The site on this target, a bacterial protein of the antibiotic biosynthesis monooxygenase family, posed a problem of mixed chemistry. Its helices and strands placed tryptophans and aliphatic side chains beside lysines, an arginine and a glutamate, so a binder had to cover greasy surface without stranding the charges around it. All structures and outcomes here were computed, so they are forecasts of binding and not measurements.

Target sequence: MIRIAYKWKVQKSNQEKFKTAWAKATSKIRASKNGARGSVLLHSHQDSTEFLTIARWDTIESWQQFWKSPLKKEMQPMHDIAERLSVDVFEEIEDFTI

Starting nanobody: QVQLVESGGGLVQPGGSLRLSCAASGSDFSINDMGWYRQAPGKQRELVAHITSRGRTNYADSVKGRFTISRDNAKNTVYLQMNSLKPEDTAVYYCNENIFTAGARLTPELLGFISWGQGTQVTVSS

Numbering runs sequentially along each chain and follows no antibody scheme. Initially, the binder's CDR1 lay against the target's W67, K73, Q76, H79 and R84, CDR2 sat by E83, and CDR3 covered the patch around I60, W63, V87 and V89. Each candidate was made from and compared with the baseline, the best design up to that point.

## Candidate 1: N32→F

In CDR1, the binder's N32 had hydrogen-bonded to the target's R84. Predicted binding was stronger with phenylalanine, and the mutation entered the baseline. The ring gave up that bond and settled against the target's W67 and K72. Covering an indole and the hydrocarbon stem of a lysine was probably worth more than the polar contact.

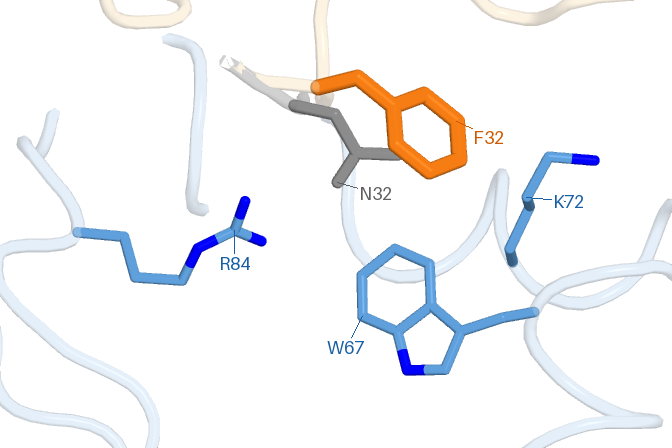
N32→F beside the target's W67, K72 and R84, with the old side chain gray, the new one orange and target residues blue. These views use one predicted model apiece and draw its polar contacts as dashes; the text goes by what most predictions agree on, which may be fewer bonds.

## Candidate 2: R54→H + N98→E

R54, in CDR2, had hydrogen-bonded to the backbone of the target's D80 and leaned on A82 and E83, while N98, in CDR3, only grazed R84. The predicted effect was negative, and both mutations were dropped. Histidine bonded to the target backbone at H79 and A82, and the binder's T52 lost its hydrogen bond to E83. The new glutamate formed no salt bridge with R84 and may have been an uncompensated charge, though either mutation could have been responsible.

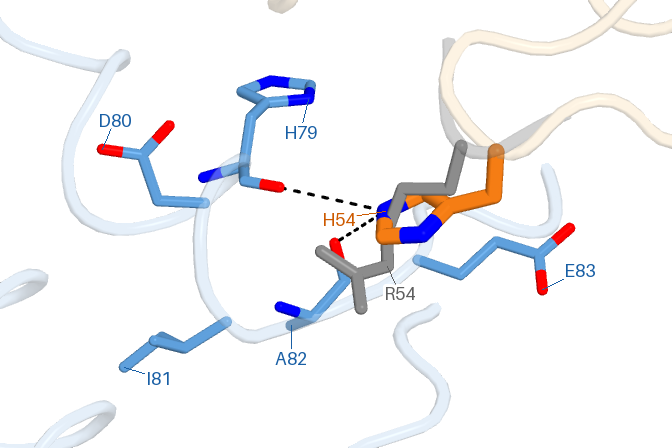
R54→H with the target's H79 through E83.

## Candidate 3: R54→S

The same arginine, lying along the target's D80, A82 and E83, was replaced on its own. Predicted binding was essentially unchanged, so the baseline stood. Serine hydrogen-bonded to E83 as the binder's T52 let go of it, and the binder's D33 gained a salt bridge with the target's R84. These exchanges apparently balanced, suggesting that the long, charged side chain was dispensable.

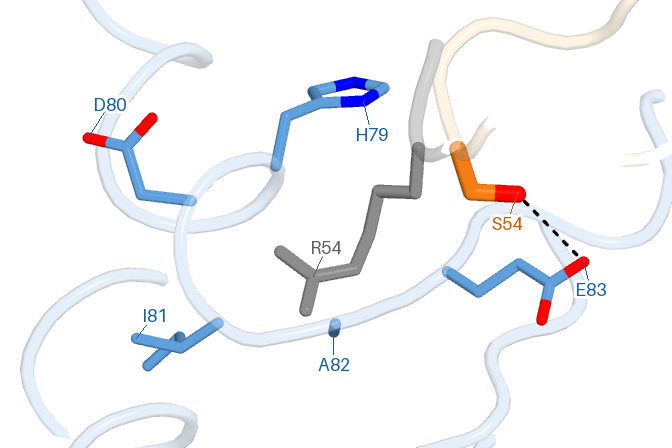
R54→S with the target's H79 through E83.

## Candidate 4: L110→N + F113→Y

Both mutations fell in CDR3, where L110 had rested on the target's I60 and V89, and F113 on I60, W63, Q64 and W67. The pair was predicted to destabilize the complex severely and was discarded. Neither new residue kept a lasting hold on the target, and the binder's L111 took over I60 and V89. Adding polar groups to a largely hydrophobic contact probably rearranged the loop, although the cost could not be divided between them.

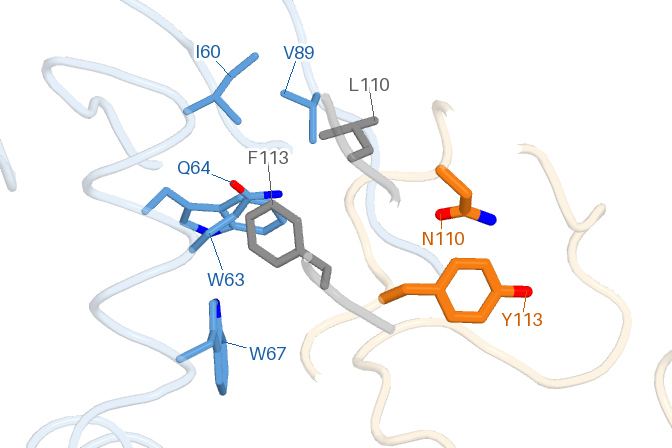
L110→N + F113→Y with the target's I60, W63, Q64, W67 and V89.

## Candidate 5: I31→M + R54→S

I31, in CDR1, had touched the target's W67, K72, Q76 and H79, with its backbone bonded to R84; R54 still lay along D80, A82 and E83. This combination was expected to enhance affinity and became the baseline.

Methionine kept those contacts and also reached the target's M75, while serine again bonded to E83. The binder's S27 gained a hydrogen bond to K72 and its D33 a salt bridge with R84, though its F113 left I60. Since R54→S alone had been neutral, methionine was the likelier source of the gain, perhaps because its flexible, unbranched chain reached further along the helix.

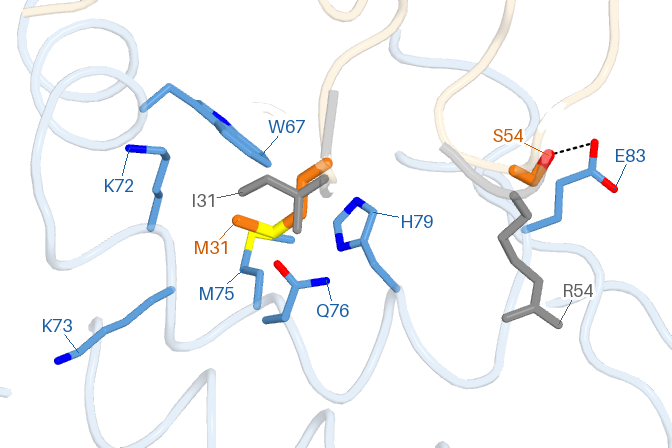
I31→M + R54→S with the target's W67, K72, K73, M75, Q76, H79 and E83.

## Candidate 6: S30→D + F113→Y

S30, in CDR1, had hydrogen-bonded to the target's Q76, and F113 had lain against W63, Q64 and W67. Predicted binding was weaker, and neither mutation was kept. Aspartate scarcely reached Q76, and tyrosine shifted off the tryptophans toward I60 and E61, keeping Q64. Either loss could explain the result, which came despite new salt bridges from the binder's D28 to the target's K72 and K73.

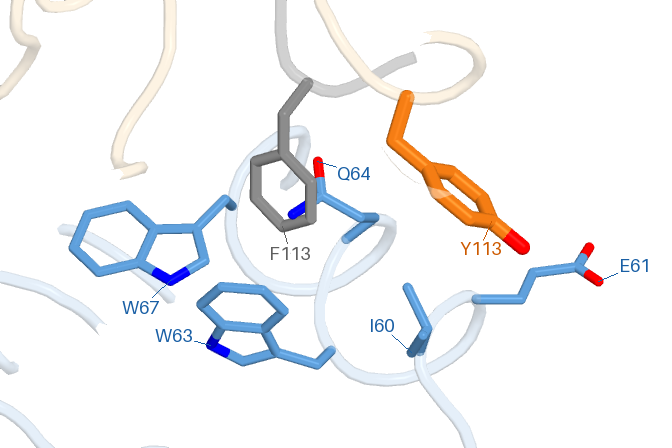
F113→Y with the target's I60, E61, W63, Q64 and W67.

## Candidate 7: D33→P

The binder's D33, in CDR1, had formed a salt bridge with the target's R84. Proline was expected to reduce affinity and was not adopted. It made only glancing contact with R84, and the binder's F113 lost touch with W67. Those losses need not have been the cause: proline also restricts the backbone and removes an amide hydrogen, which may have strained the loop beside M31 and F32.

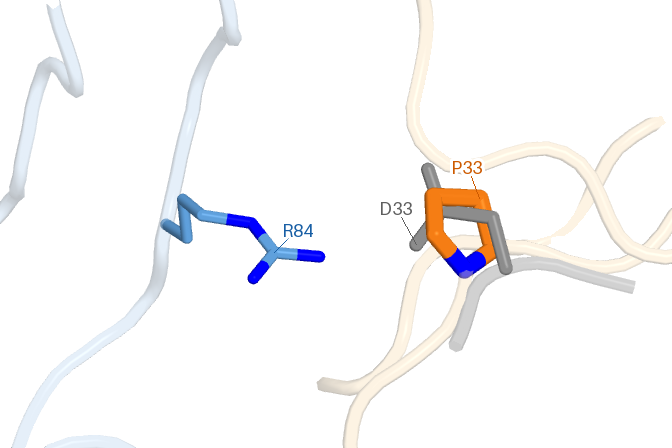
D33→P next to the target's R84.

## Candidate 8: F113→N

Here the CDR3 phenylalanine that covered the target's W63, Q64 and W67 was changed alone. The predicted effect was negative, leaving the baseline in place. Asparagine retained only Q64. The binder's L110 also came away from I60 and V89, and its I99 from V87, although its T101 gained a hydrogen bond to the V87 backbone. The ring probably both covered hydrophobic surface and held neighboring side chains in position.

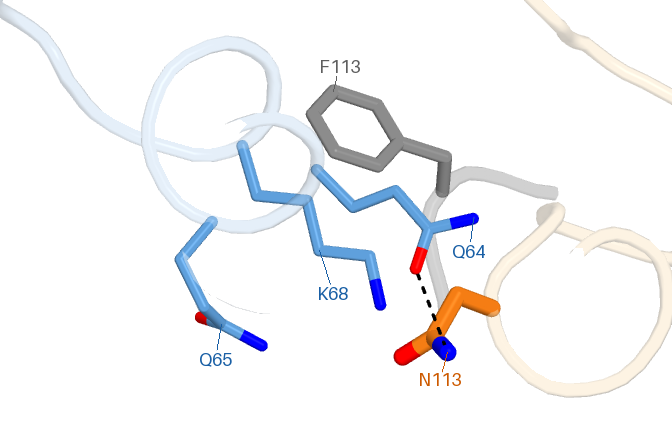
F113→N with the target's Q64, Q65 and K68, the old binder overlaid on the new pose.

## Candidate 9: L110→V

The binder's L110 had spanned the target's I60 and V89. Shortening it was predicted to destabilize the complex, so leucine stayed. Valine made no persistent contact with the target, and the other contacts held. Hydrophobic character alone was evidently insufficient; the position seemed to need leucine's reach.

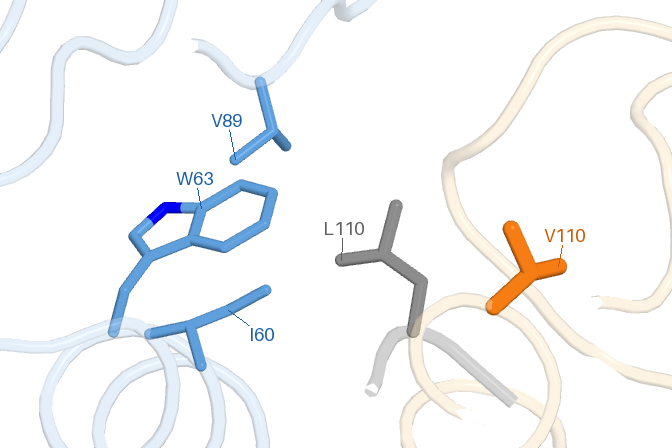
L110→V with the target's I60, W63 and V89.

## Candidate 10: S30→H

This mutation replaced the CDR1 serine bonded to the target's Q76. Predicted binding came out weaker, and the candidate was set aside. Histidine preserved the bond and added packing against Q76, but the binder's M31 lost W67, and its D28 displaced S27 as the partner of K72. The larger side chain may have nudged the loop out of its preferred seat.

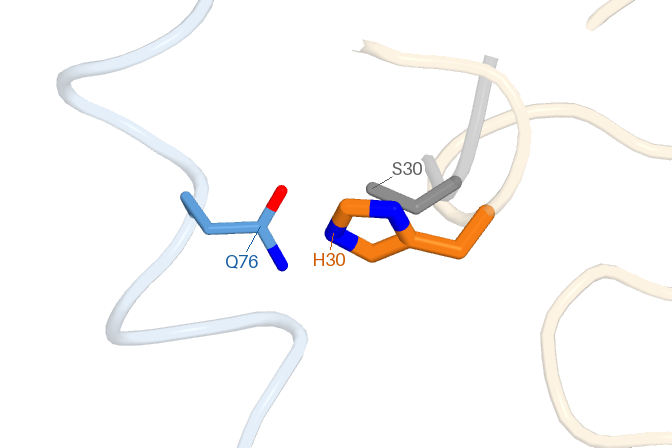
S30→H next to the target's Q76.

## Candidate 11: M31→I + E109→T

M31 had contacted the target's W67, K72, M75, Q76 and H79, while E109, in CDR3, only brushed I60. Together the mutations were expected to reduce affinity, and neither was carried forward. Isoleucine lost M75, and the binder's S27 lost its bond to K72. Threonine moved onto I60 as the binder's L110 left it. The result fitted a preference for methionine at position 31, but the disturbance in CDR3 was an equally plausible cause.

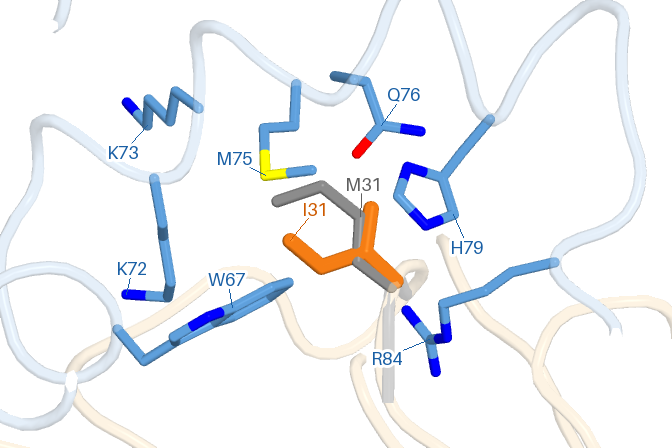
M31→I with the target's W67, K72, K73, M75, Q76, H79 and R84.

## Candidate 12: M31→L + I99→W

M31 had occupied the target surface from W67 to H79, and I99, in CDR3, had touched W63, W67, R84 and V87. The predicted effect was strongly negative, and the baseline was retained. Leucine reproduced methionine's contacts, whereas tryptophan kept W63 and W67 but lost the strand residues R84 and V87. The binder's D33 salt bridge and the contact between its F113 and W67 also disappeared. An indole too bulky for the space between helix and strand was the more likely explanation, though it was never tested alone.

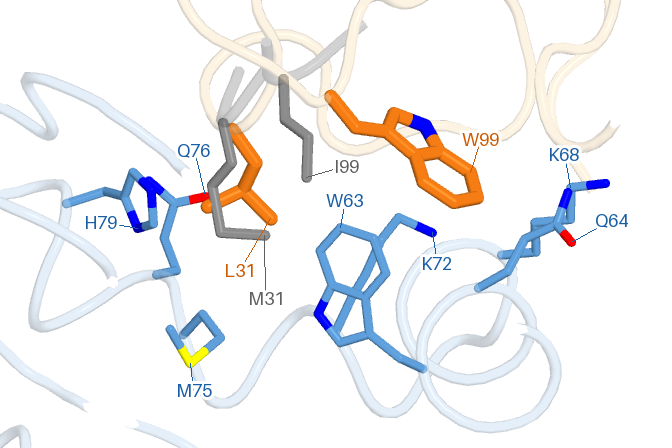
M31→L + I99→W with the target's W63, Q64, K68, K72, M75, Q76 and H79.

## Candidate 13: D33→N + N98→S

D33 had been paired with the target's R84, and N98 had no regular partner on the target. These mutations were predicted to stabilize the complex, and both joined the baseline. Asparagine only skimmed R84 and serine stayed clear of the target. The backbone of the binder's I99 regained a hydrogen bond to R84 seen in the starting design, while its F113 left W67. Better seating of CDR3 may have contributed, but neither mutation could be credited alone. The salt bridge was apparently not essential.

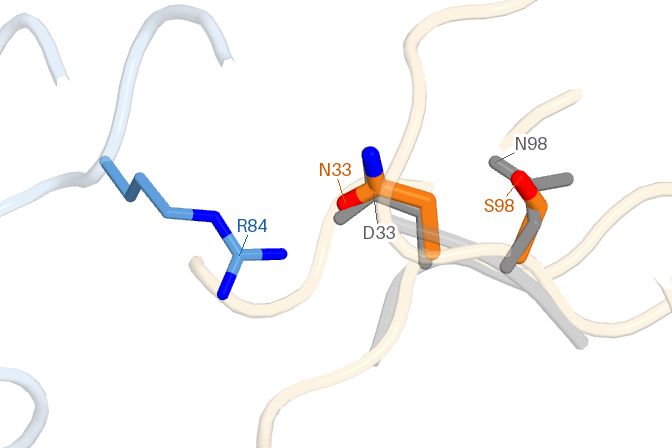
D33→N + N98→S near the target's R84.

## Candidate 14: T107→P

T107, in CDR3, had made no sustained contact with the target. The predicted effect was neutral, and the baseline did not change. Proline also stayed off the surface, which may explain the tolerance, although the binder's I99 lost its backbone bond to R84 and its contact with V87.

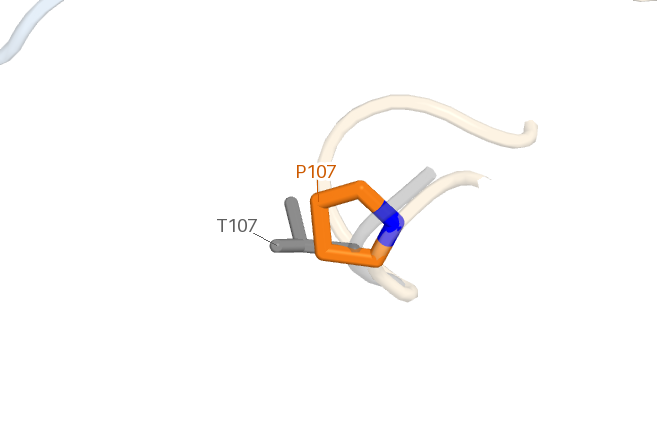
T107→P, with no target residue near enough to draw.

## Candidate 15: S27→E

The binder's S27, in CDR1, had hydrogen-bonded to the target's K72. Glutamate left predicted affinity about where it was and was not kept. It formed a salt bridge with K73, and the binder's D28 formed another with K72, while its I99 slipped off V87. Ion pairs at the rim of an interface often barely repay the cost of shedding water, which may have applied here.

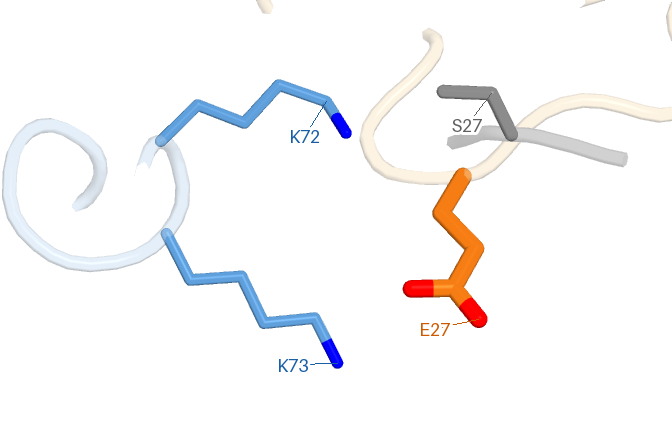
S27→E with the target's K72 and K73.

## Candidate 16: N58→K + T101→G

N58, in CDR2, had stood clear of the target, and T101, in CDR3, had lightly touched its L85. Predicted binding hardly moved, and the baseline remained. Neither new residue engaged the target, and the binder's I99 lost its backbone bond to R84. Both positions appeared peripheral, though opposing effects could have cancelled.

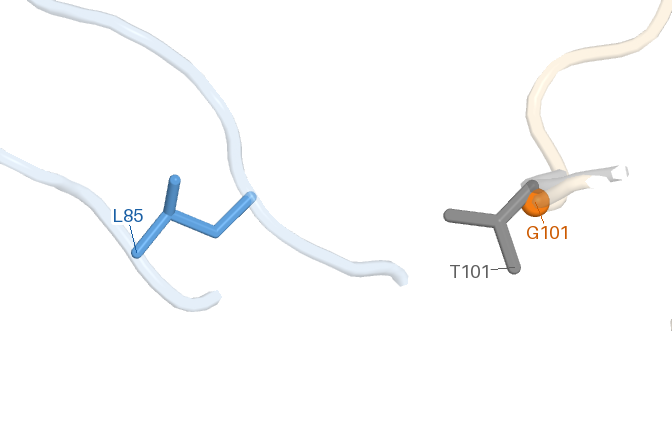
T101→G near the target's L85.

## The resulting design

The best design was candidate 13, carrying I31→M + N32→F + D33→N + R54→S + N98→S. Its predicted binding was far stronger than that of the starting nanobody, and its interface was modelled with confidence.

Final sequence: QVQLVESGGGLVQPGGSLRLSCAASGSDFSMFNMGWYRQAPGKQRELVAHITSSGRTNYADSVKGRFTISRDNAKNTVYLQMNSLKPEDTAVYYCNESIFTAGARLTPELLGFISWGQGTQVTVSS

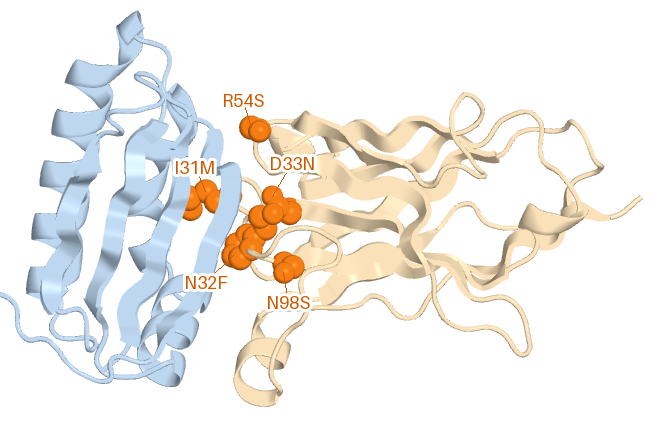
The final complex, with the target pale blue, the binder pale orange and side chains that differ from the start as orange spheres.

## What the target wants

The predictions favored well-fitted hydrophobic cover across the target's helices and adjoining strand. In the binder's CDR1, that meant phenylalanine at 32 against W67 and K72, and probably methionine at 31 to reach M75. In CDR3, it meant isoleucine at 99 between the tryptophans and V87, leucine at 110 across I60 and V89, and phenylalanine at 113 against I60, W63 and Q64. The binder's F100 covered W63, V87 and V89 but was never varied.

Around this core, the favored design used small polar residues: serine at 30 for the target's Q76, serine at 54 for E83 (alongside the binder's untested R56), and asparagine at 33 together with serine at 98. Backbone bonds from binder positions 31 and 99 held the target's R84.

The predictions argued against shortening L110, making position 113 polar, placing proline at 33 or histidine at 30 and, less certainly, enlarging I99. Extra salt bridges to the target's lysines brought no evident predicted gain.